# Shaping a minibinder against a RidA family protein

A loop methionine, flanked by an arginine and a glycine, marks this site on a RidA family protein from Pyruvatibacter mobilis. Beside it runs a helix rich in alanine and glycine.

Target sequence: MTEVSRHNPDTLPDSARMGYTQVTTAPAGDLICMSGQVAWRRDGSPVPDSLGEQAQIAIDNVRLGLEAVGAGPANVTAMRVYVVGLTAENSAEAAGPLAGFFGGPAPCVTMIGVSSLAMPELKIEIEVMGVK

Starting 82-residue minibinder: MDAIFDAFQKVRDLQDAFMKASPEDRAAKRAEFKPALLHLIDLLIQFGKDNKGKMTKEERVLFIFYSEFAKDVRRQHFAGDN

Folding the sequences together gives this model.
Amino acid sequence: MTEVSRHNPDTLPDSARMGYTQVTTAPAGDLICMSGQVAWRRDGSPVPDSLGEQAQIAIDNVRLGLEAVGAGPANVTAMRVYVVGLTAENSAEAAGPLAGFFGGPAPCVTMIGVSSLAMPELKIEIEVMGVK
Amino acid sequence: MDAIFDAFQKVRDLQDAFMKASPEDRAAKRAEFKPALLHLIDLLIQFGKDNKGKMTKEERVLFIFYSEFAKDVRRQHFAGDN
């Protein structure tokens, strides 16, 4: 059984307002590891300028990777988000579409500002882990 | 901002229910989901009007987050609707 359990203990800050989970647990199963996803499309389409659009592409790539192994958003236990030049405002710009992707079964989330990603046009990279 | 949070939570619950629905239940779940999303959007529009230029930093971050969430959920599930 690979059902992810979600815990928001009263001893940790309130995560509900931003739609993420403080702690996830899962029974033993197949680990899902995925390379960080950026705003590259398989068809080679140009990377958009907008952080929000890049977030949408990157999380759609996460969806495709999960589908390839027969998994979905509910299988994700943790997500790390790397944003070039992170601010309070653009963190919200990035986080909104990500919350829309997961819906109710939210993963743990870490969001960190970085100076650059692998290519200069890239503004966001999303790394997920899960259990199937 | 409490009313917006409650609406956000309701949209997430209904999105989850819609996405998990069997084929025979999807139309009914969609019919519940869409009005909840529109209600959240209406609350966000009103909050923006009522608090123009006077949001706290926390309020502004949450306002951006919920607004982008609502826009993306609409794009995902209702882009063909008007």

Binder helix 1 meets the target's A16–G19 loop and the region around G103. Binder helix 3 touches that methionine, M18, and follows the target helix from A88 to G100. All structures and binding effects here are computed, not measured.

## 1. F65L + D72E

For the binder carrying F65L + D72E, predicted association is on par with the starting design, which stays the running best. In helix 3, leucine keeps target M18 and A92 but loses A95, G96 and A99. The longer glutamate trades a hydrogen bond with target Q56 for contact with G100. Losses and gains may cancel.

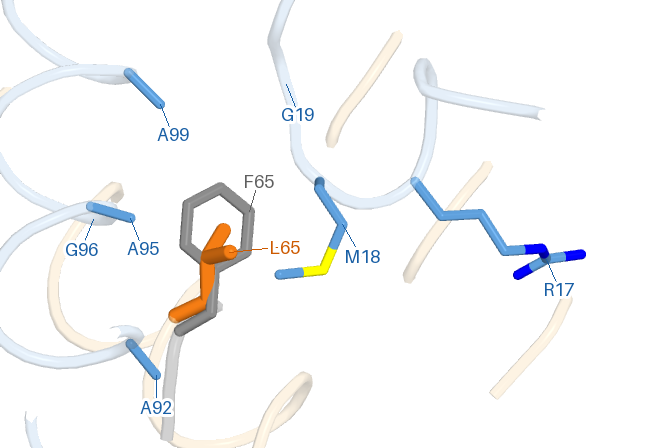
F65L near target M18, A92 and G96, with the old side chain gray, the new one orange and target residues blue. In every panel, a dashed line is a polar contact in that particular model; the text goes by what most predictions agree on, which may be fewer bonds.

## 2. V73I

The V73I variant's predicted affinity seems the same as that of the running best, and the replacement is not kept. Isoleucine's extra carbon turns a glancing touch on target G100 into fuller contact, apparently too little to matter.

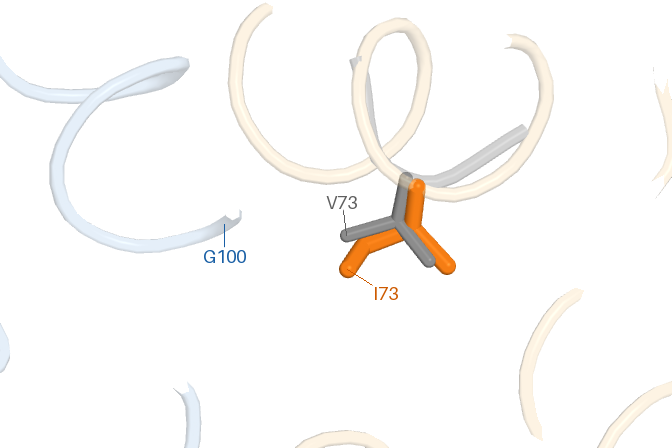
V73I beside target G100.

## 3. F5A + I64T

Provided F5A + I64T is present, the binder's hold is expected to loosen. Removing the helix 1 ring gives up target A16 and R17, while threonine in helix 3 keeps A92 but loses E89. Either loss of nonpolar surface could be responsible.

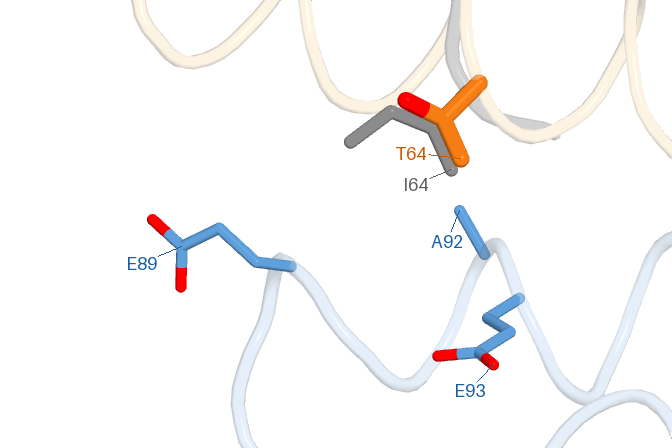
I64T with target E89, A92 and E93.

## 4. E68D

If edited by E68D, the binder is predicted to bind far less strongly. Binder E68 only grazes target A92, E93, G96 and P97, yet shortening it leaves no reliable bound arrangement. Those light contacts do not explain the drop, though aspartate's poorer fit in helices may contribute.

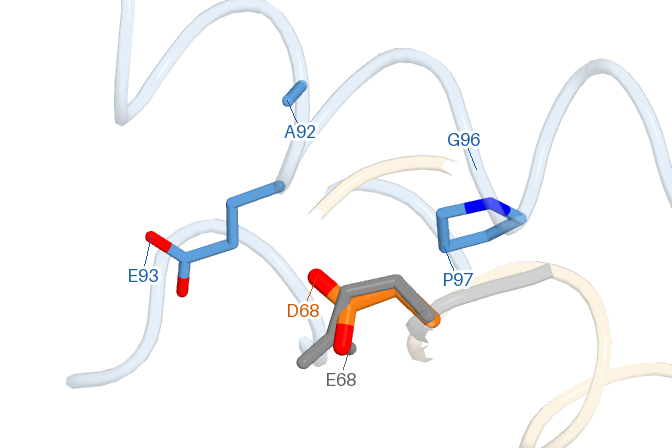
E68D with target A92, E93, G96 and P97.

## 5. V61A + E68K

Prediction places V61A + E68K far below the running best. Alanine trims the side chain resting against target A88, and lysine reverses a charge near E93. The binder cannot be placed with confidence, and the two effects cannot be separated.

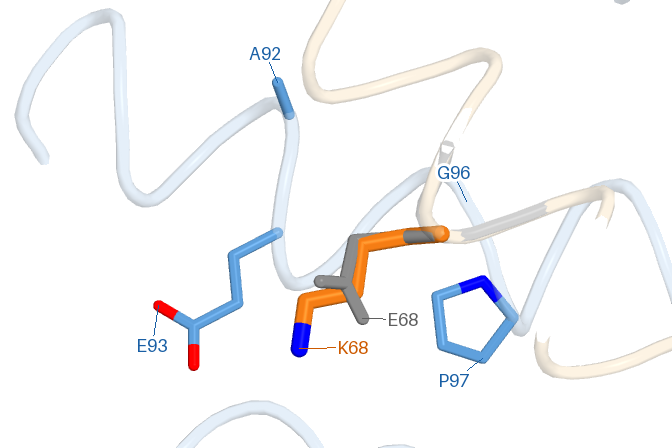
E68K, laid onto the earlier design's pose, near target A92, E93, G96 and P97.

## 6. F5Y + F65K

With F5Y + F65K in place, the binder is predicted to underperform the running best by far, and no dependable complex emerges. Tyrosine adds a hydroxyl to the ring that met target A16 and R17. Lysine puts charge where F65 lay among target M18, A92 and A99, which is plausibly the larger problem.

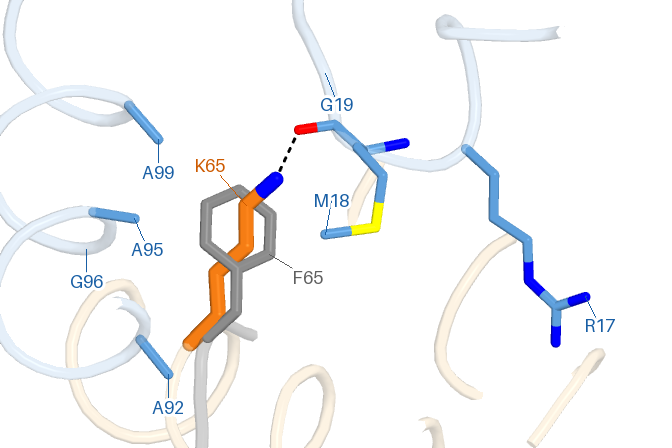
F65K with target M18, A92, A95, G96 and A99.

## 7. M19R + L62Y

For the binder carrying M19R + L62Y, modelled association is favored over the running best. Binder M19, in helix 1, has no lasting target contact, whereas arginine donates hydrogen bonds to the backbone of target F101 and F102. In helix 3, tyrosine keeps leucine's contact with target M18 and extends to R17. Either may supply the gain, and both are carried forward.

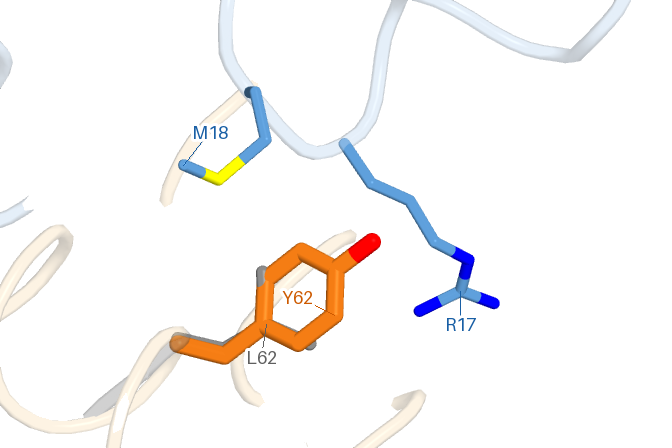
L62Y beside target R17 and M18.

## 8. R19K + D72P

The R19K + D72P variant's computed affinity appears far lower than that of the new running best. Lysine bonds to the backbone of target F101 but not F102, and binder Q76 loses its bond to target G100. Proline still touches target P97, but it lacks a backbone NH and may distort helix 3.

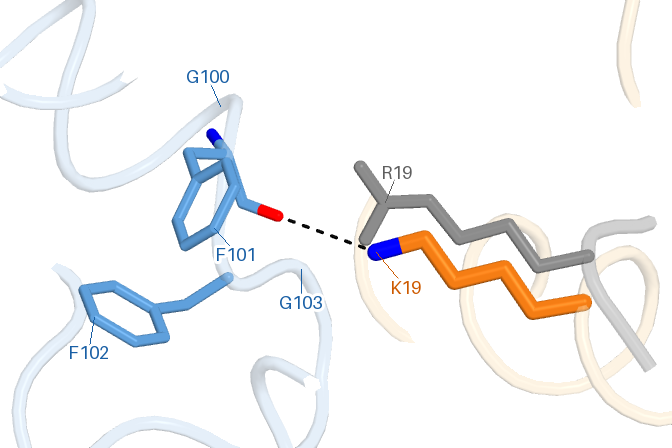
R19K with target G100, F101, F102 and G103.

## 9. F8L

Once F8L is present, the binder's hold is predicted to loosen. The helix 1 ring lies against target G19, while leucine finds no consistent partner, and binder R12 also slips off G19. A flat ring probably covers exposed glycine backbone better than a branched chain.

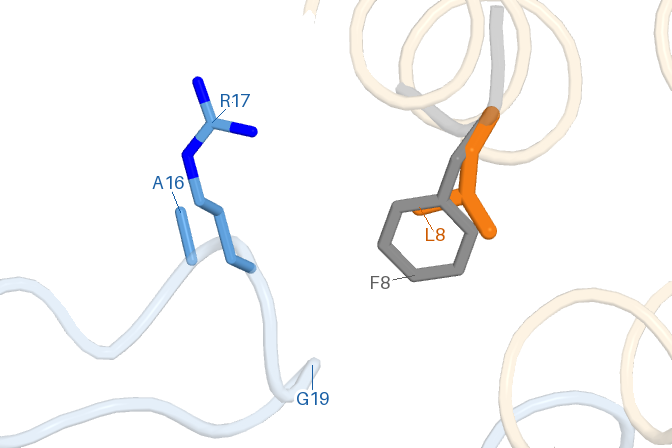
F8L near target A16, R17 and G19.

## 10. D72E

Edited by D72E alone, the binder is expected to bind more strongly, and this variant becomes the running best. Glutamate keeps target P97 and reaches G100, while binder E68 settles against G96 and P97, and binder V73 against G100. The closer fit seems to outweigh repulsion from nearby target D60. F65L may have masked this benefit in variant 1, although the background differs.

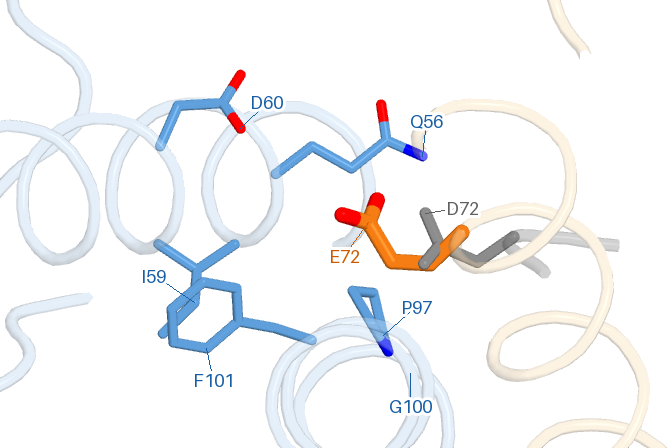
D72E with target Q56, D60, P97 and G100.

## 11. Y62F

Prediction puts Y62F level with the running best, so tyrosine stays. Both rings lie against target R17 and M18, suggesting that the hydroxyl adds little.

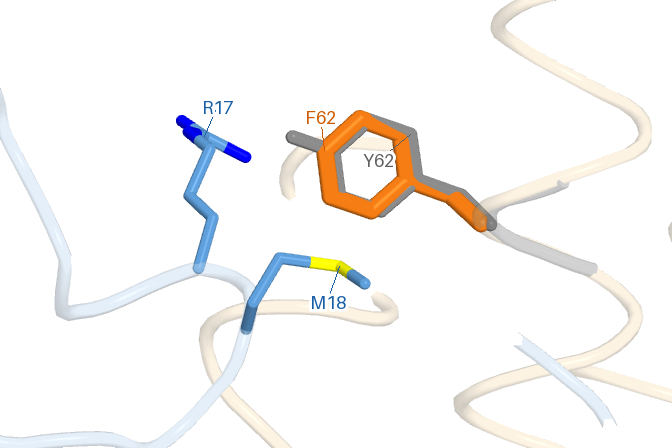
Y62F beside target R17 and M18.

## 12. R12S + Y66D

With R12S + Y66D in place, predicted binding falls far short of the running best, and the binder's placement becomes uncertain. Binder R12 spans target G19, G103 and G104 and bonds to the G103 backbone, while binder Y66 bonds to the backbone of target R17. Both replacements are probably too short to keep these links.

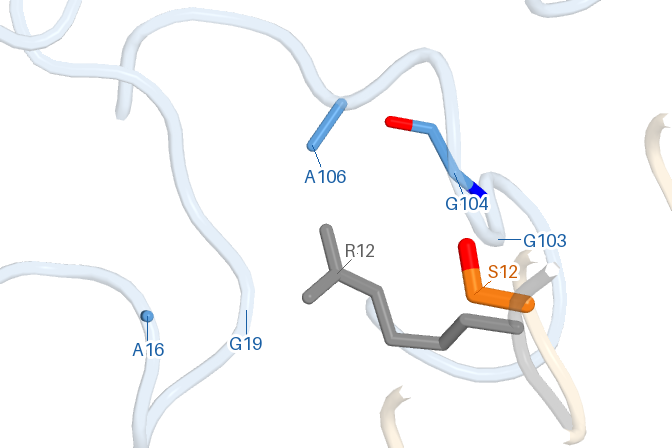
R12S, laid onto the earlier design's pose, near target G19, G103 and G104.

## 13. F65Y + R75Y

For the binder carrying F65Y + R75Y, predicted association is strongly disfavored relative to the running best. Y65 keeps the ring's contacts and adds a hydrogen bond to the backbone of target M18. Y75 loses target Q56 and the salt bridge to D60. That loss, the cost of burying a hydroxyl at 65, or both could explain the result.

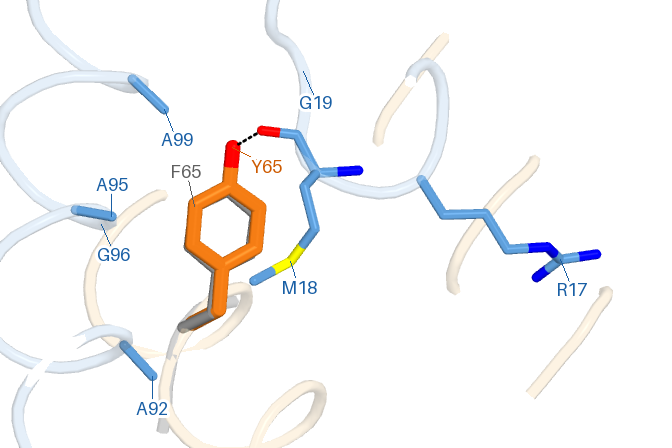
F65Y with target M18, A92, A95, G96 and A99.

## 14. F69Y

The F69Y variant's modelled affinity seems lower than that of the running best. The ring still covers target G96, A99 and G100, though binder Q76 loses touch with target F101. The contacts explain little, but a hydroxyl may be poorly accommodated against this helix face.

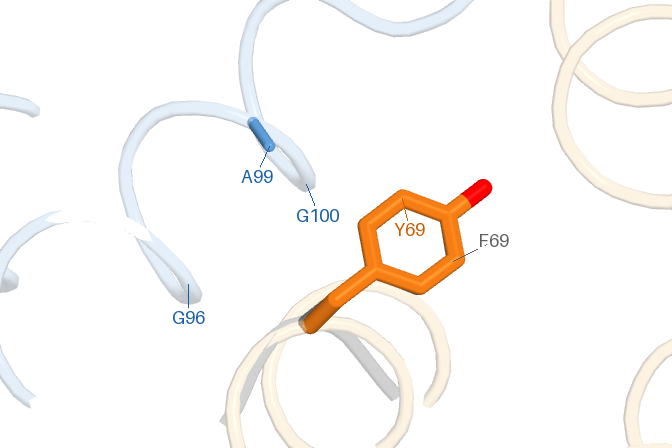
F69Y with target G96, A99 and G100.

## 15. Y66K

Provided Y66K is present, the binder's grip is expected to weaken. Lysine only brushes target R17, losing tyrosine's hydrogen bond to its backbone. Binder D2 also loses its salt bridge to R17, and binder F8 and R12 leave target G19. Tyrosine may therefore help seat this loop against helix 1.

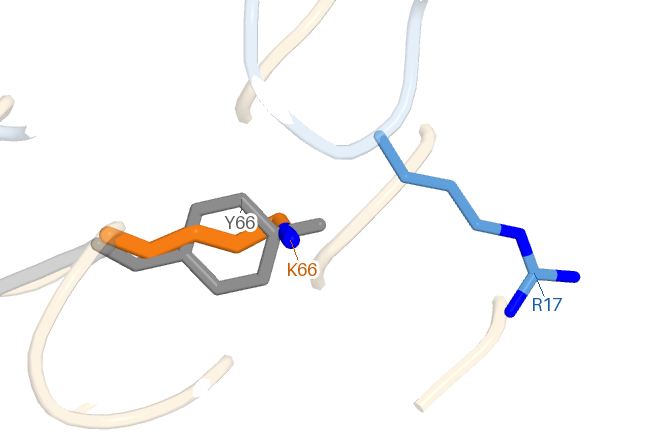
Y66K beside target R17.

## 16. E32A + F63H

If edited by E32A + F63H, the binder is predicted to bind about as strongly, and neither replacement is kept. Position 32 in helix 2 and position 63 in helix 3 make no persistent target contact before or after, which fits the result.

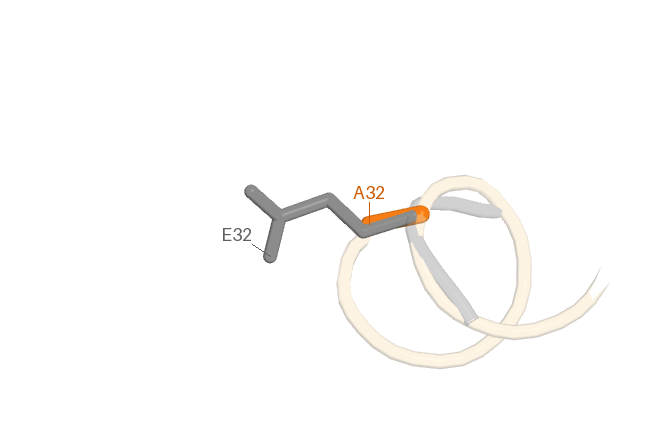
E32A, with no target residue close enough to be drawn.

## 17. F65A

Prediction ranks F65A far below the running best. Alanine keeps only target A92, giving up M18, A95, G96 and A99, and binder F5 and R60 also lose some contact. Removing the ring probably leaves a gap between the target's loop and helix.

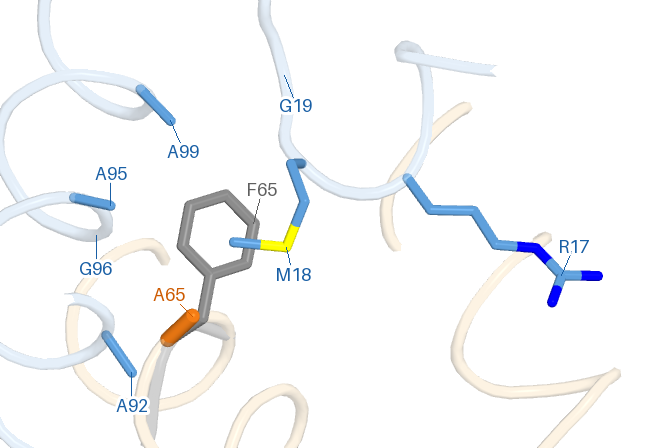
F65A with target M18, A92, A95, G96 and A99.

## The overall best design

The best design carries M19R + L62Y + D72E and is predicted to bind far better than the start, with a confidently modelled interface.

Final sequence: MDAIFDAFQKVRDLQDAFRKASPEDRAAKRAEFKPALLHLIDLLIQFGKDNKGKMTKEERVYFIFYSEFAKEVRRQHFAGDN

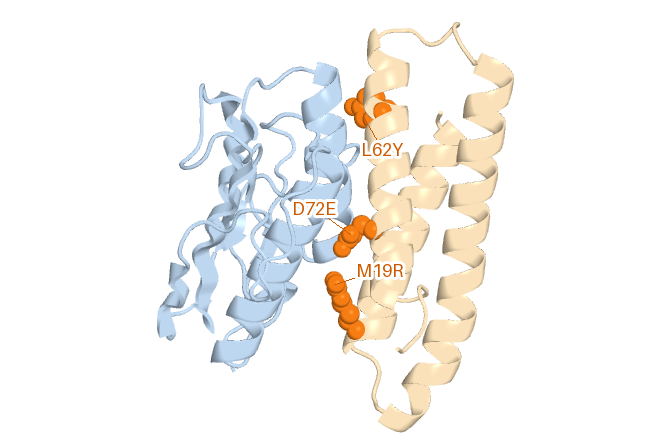
The final complex, with the target pale blue, the binder pale orange and the side chains of M19R + L62Y + D72E as orange spheres.

## What this target wants from a binder

The predictions favor aromatic rings against the target's small residues and methionine loop. Binder F65 bridges target M18 and the A92–A99 stretch, F69 covers G96 to G100, and F8 covers G19. Tyrosine or phenylalanine serves at binder position 62.

Around these rings, they favor long polar side chains that reach target backbone: binder R12 to G103, R19 to F101 and F102, and Y66 to R17. Glutamate is preferred to aspartate at binder positions 68 and 72, and binder R75 pairs with target D60. Support for these arginines comes only from paired replacements.

The predictions argue against shrinking the rings at binder positions 8 and 65, adding a hydroxyl at 69, or placing lysine at 66. Less directly, they also disfavor charge at 65 and proline at 72.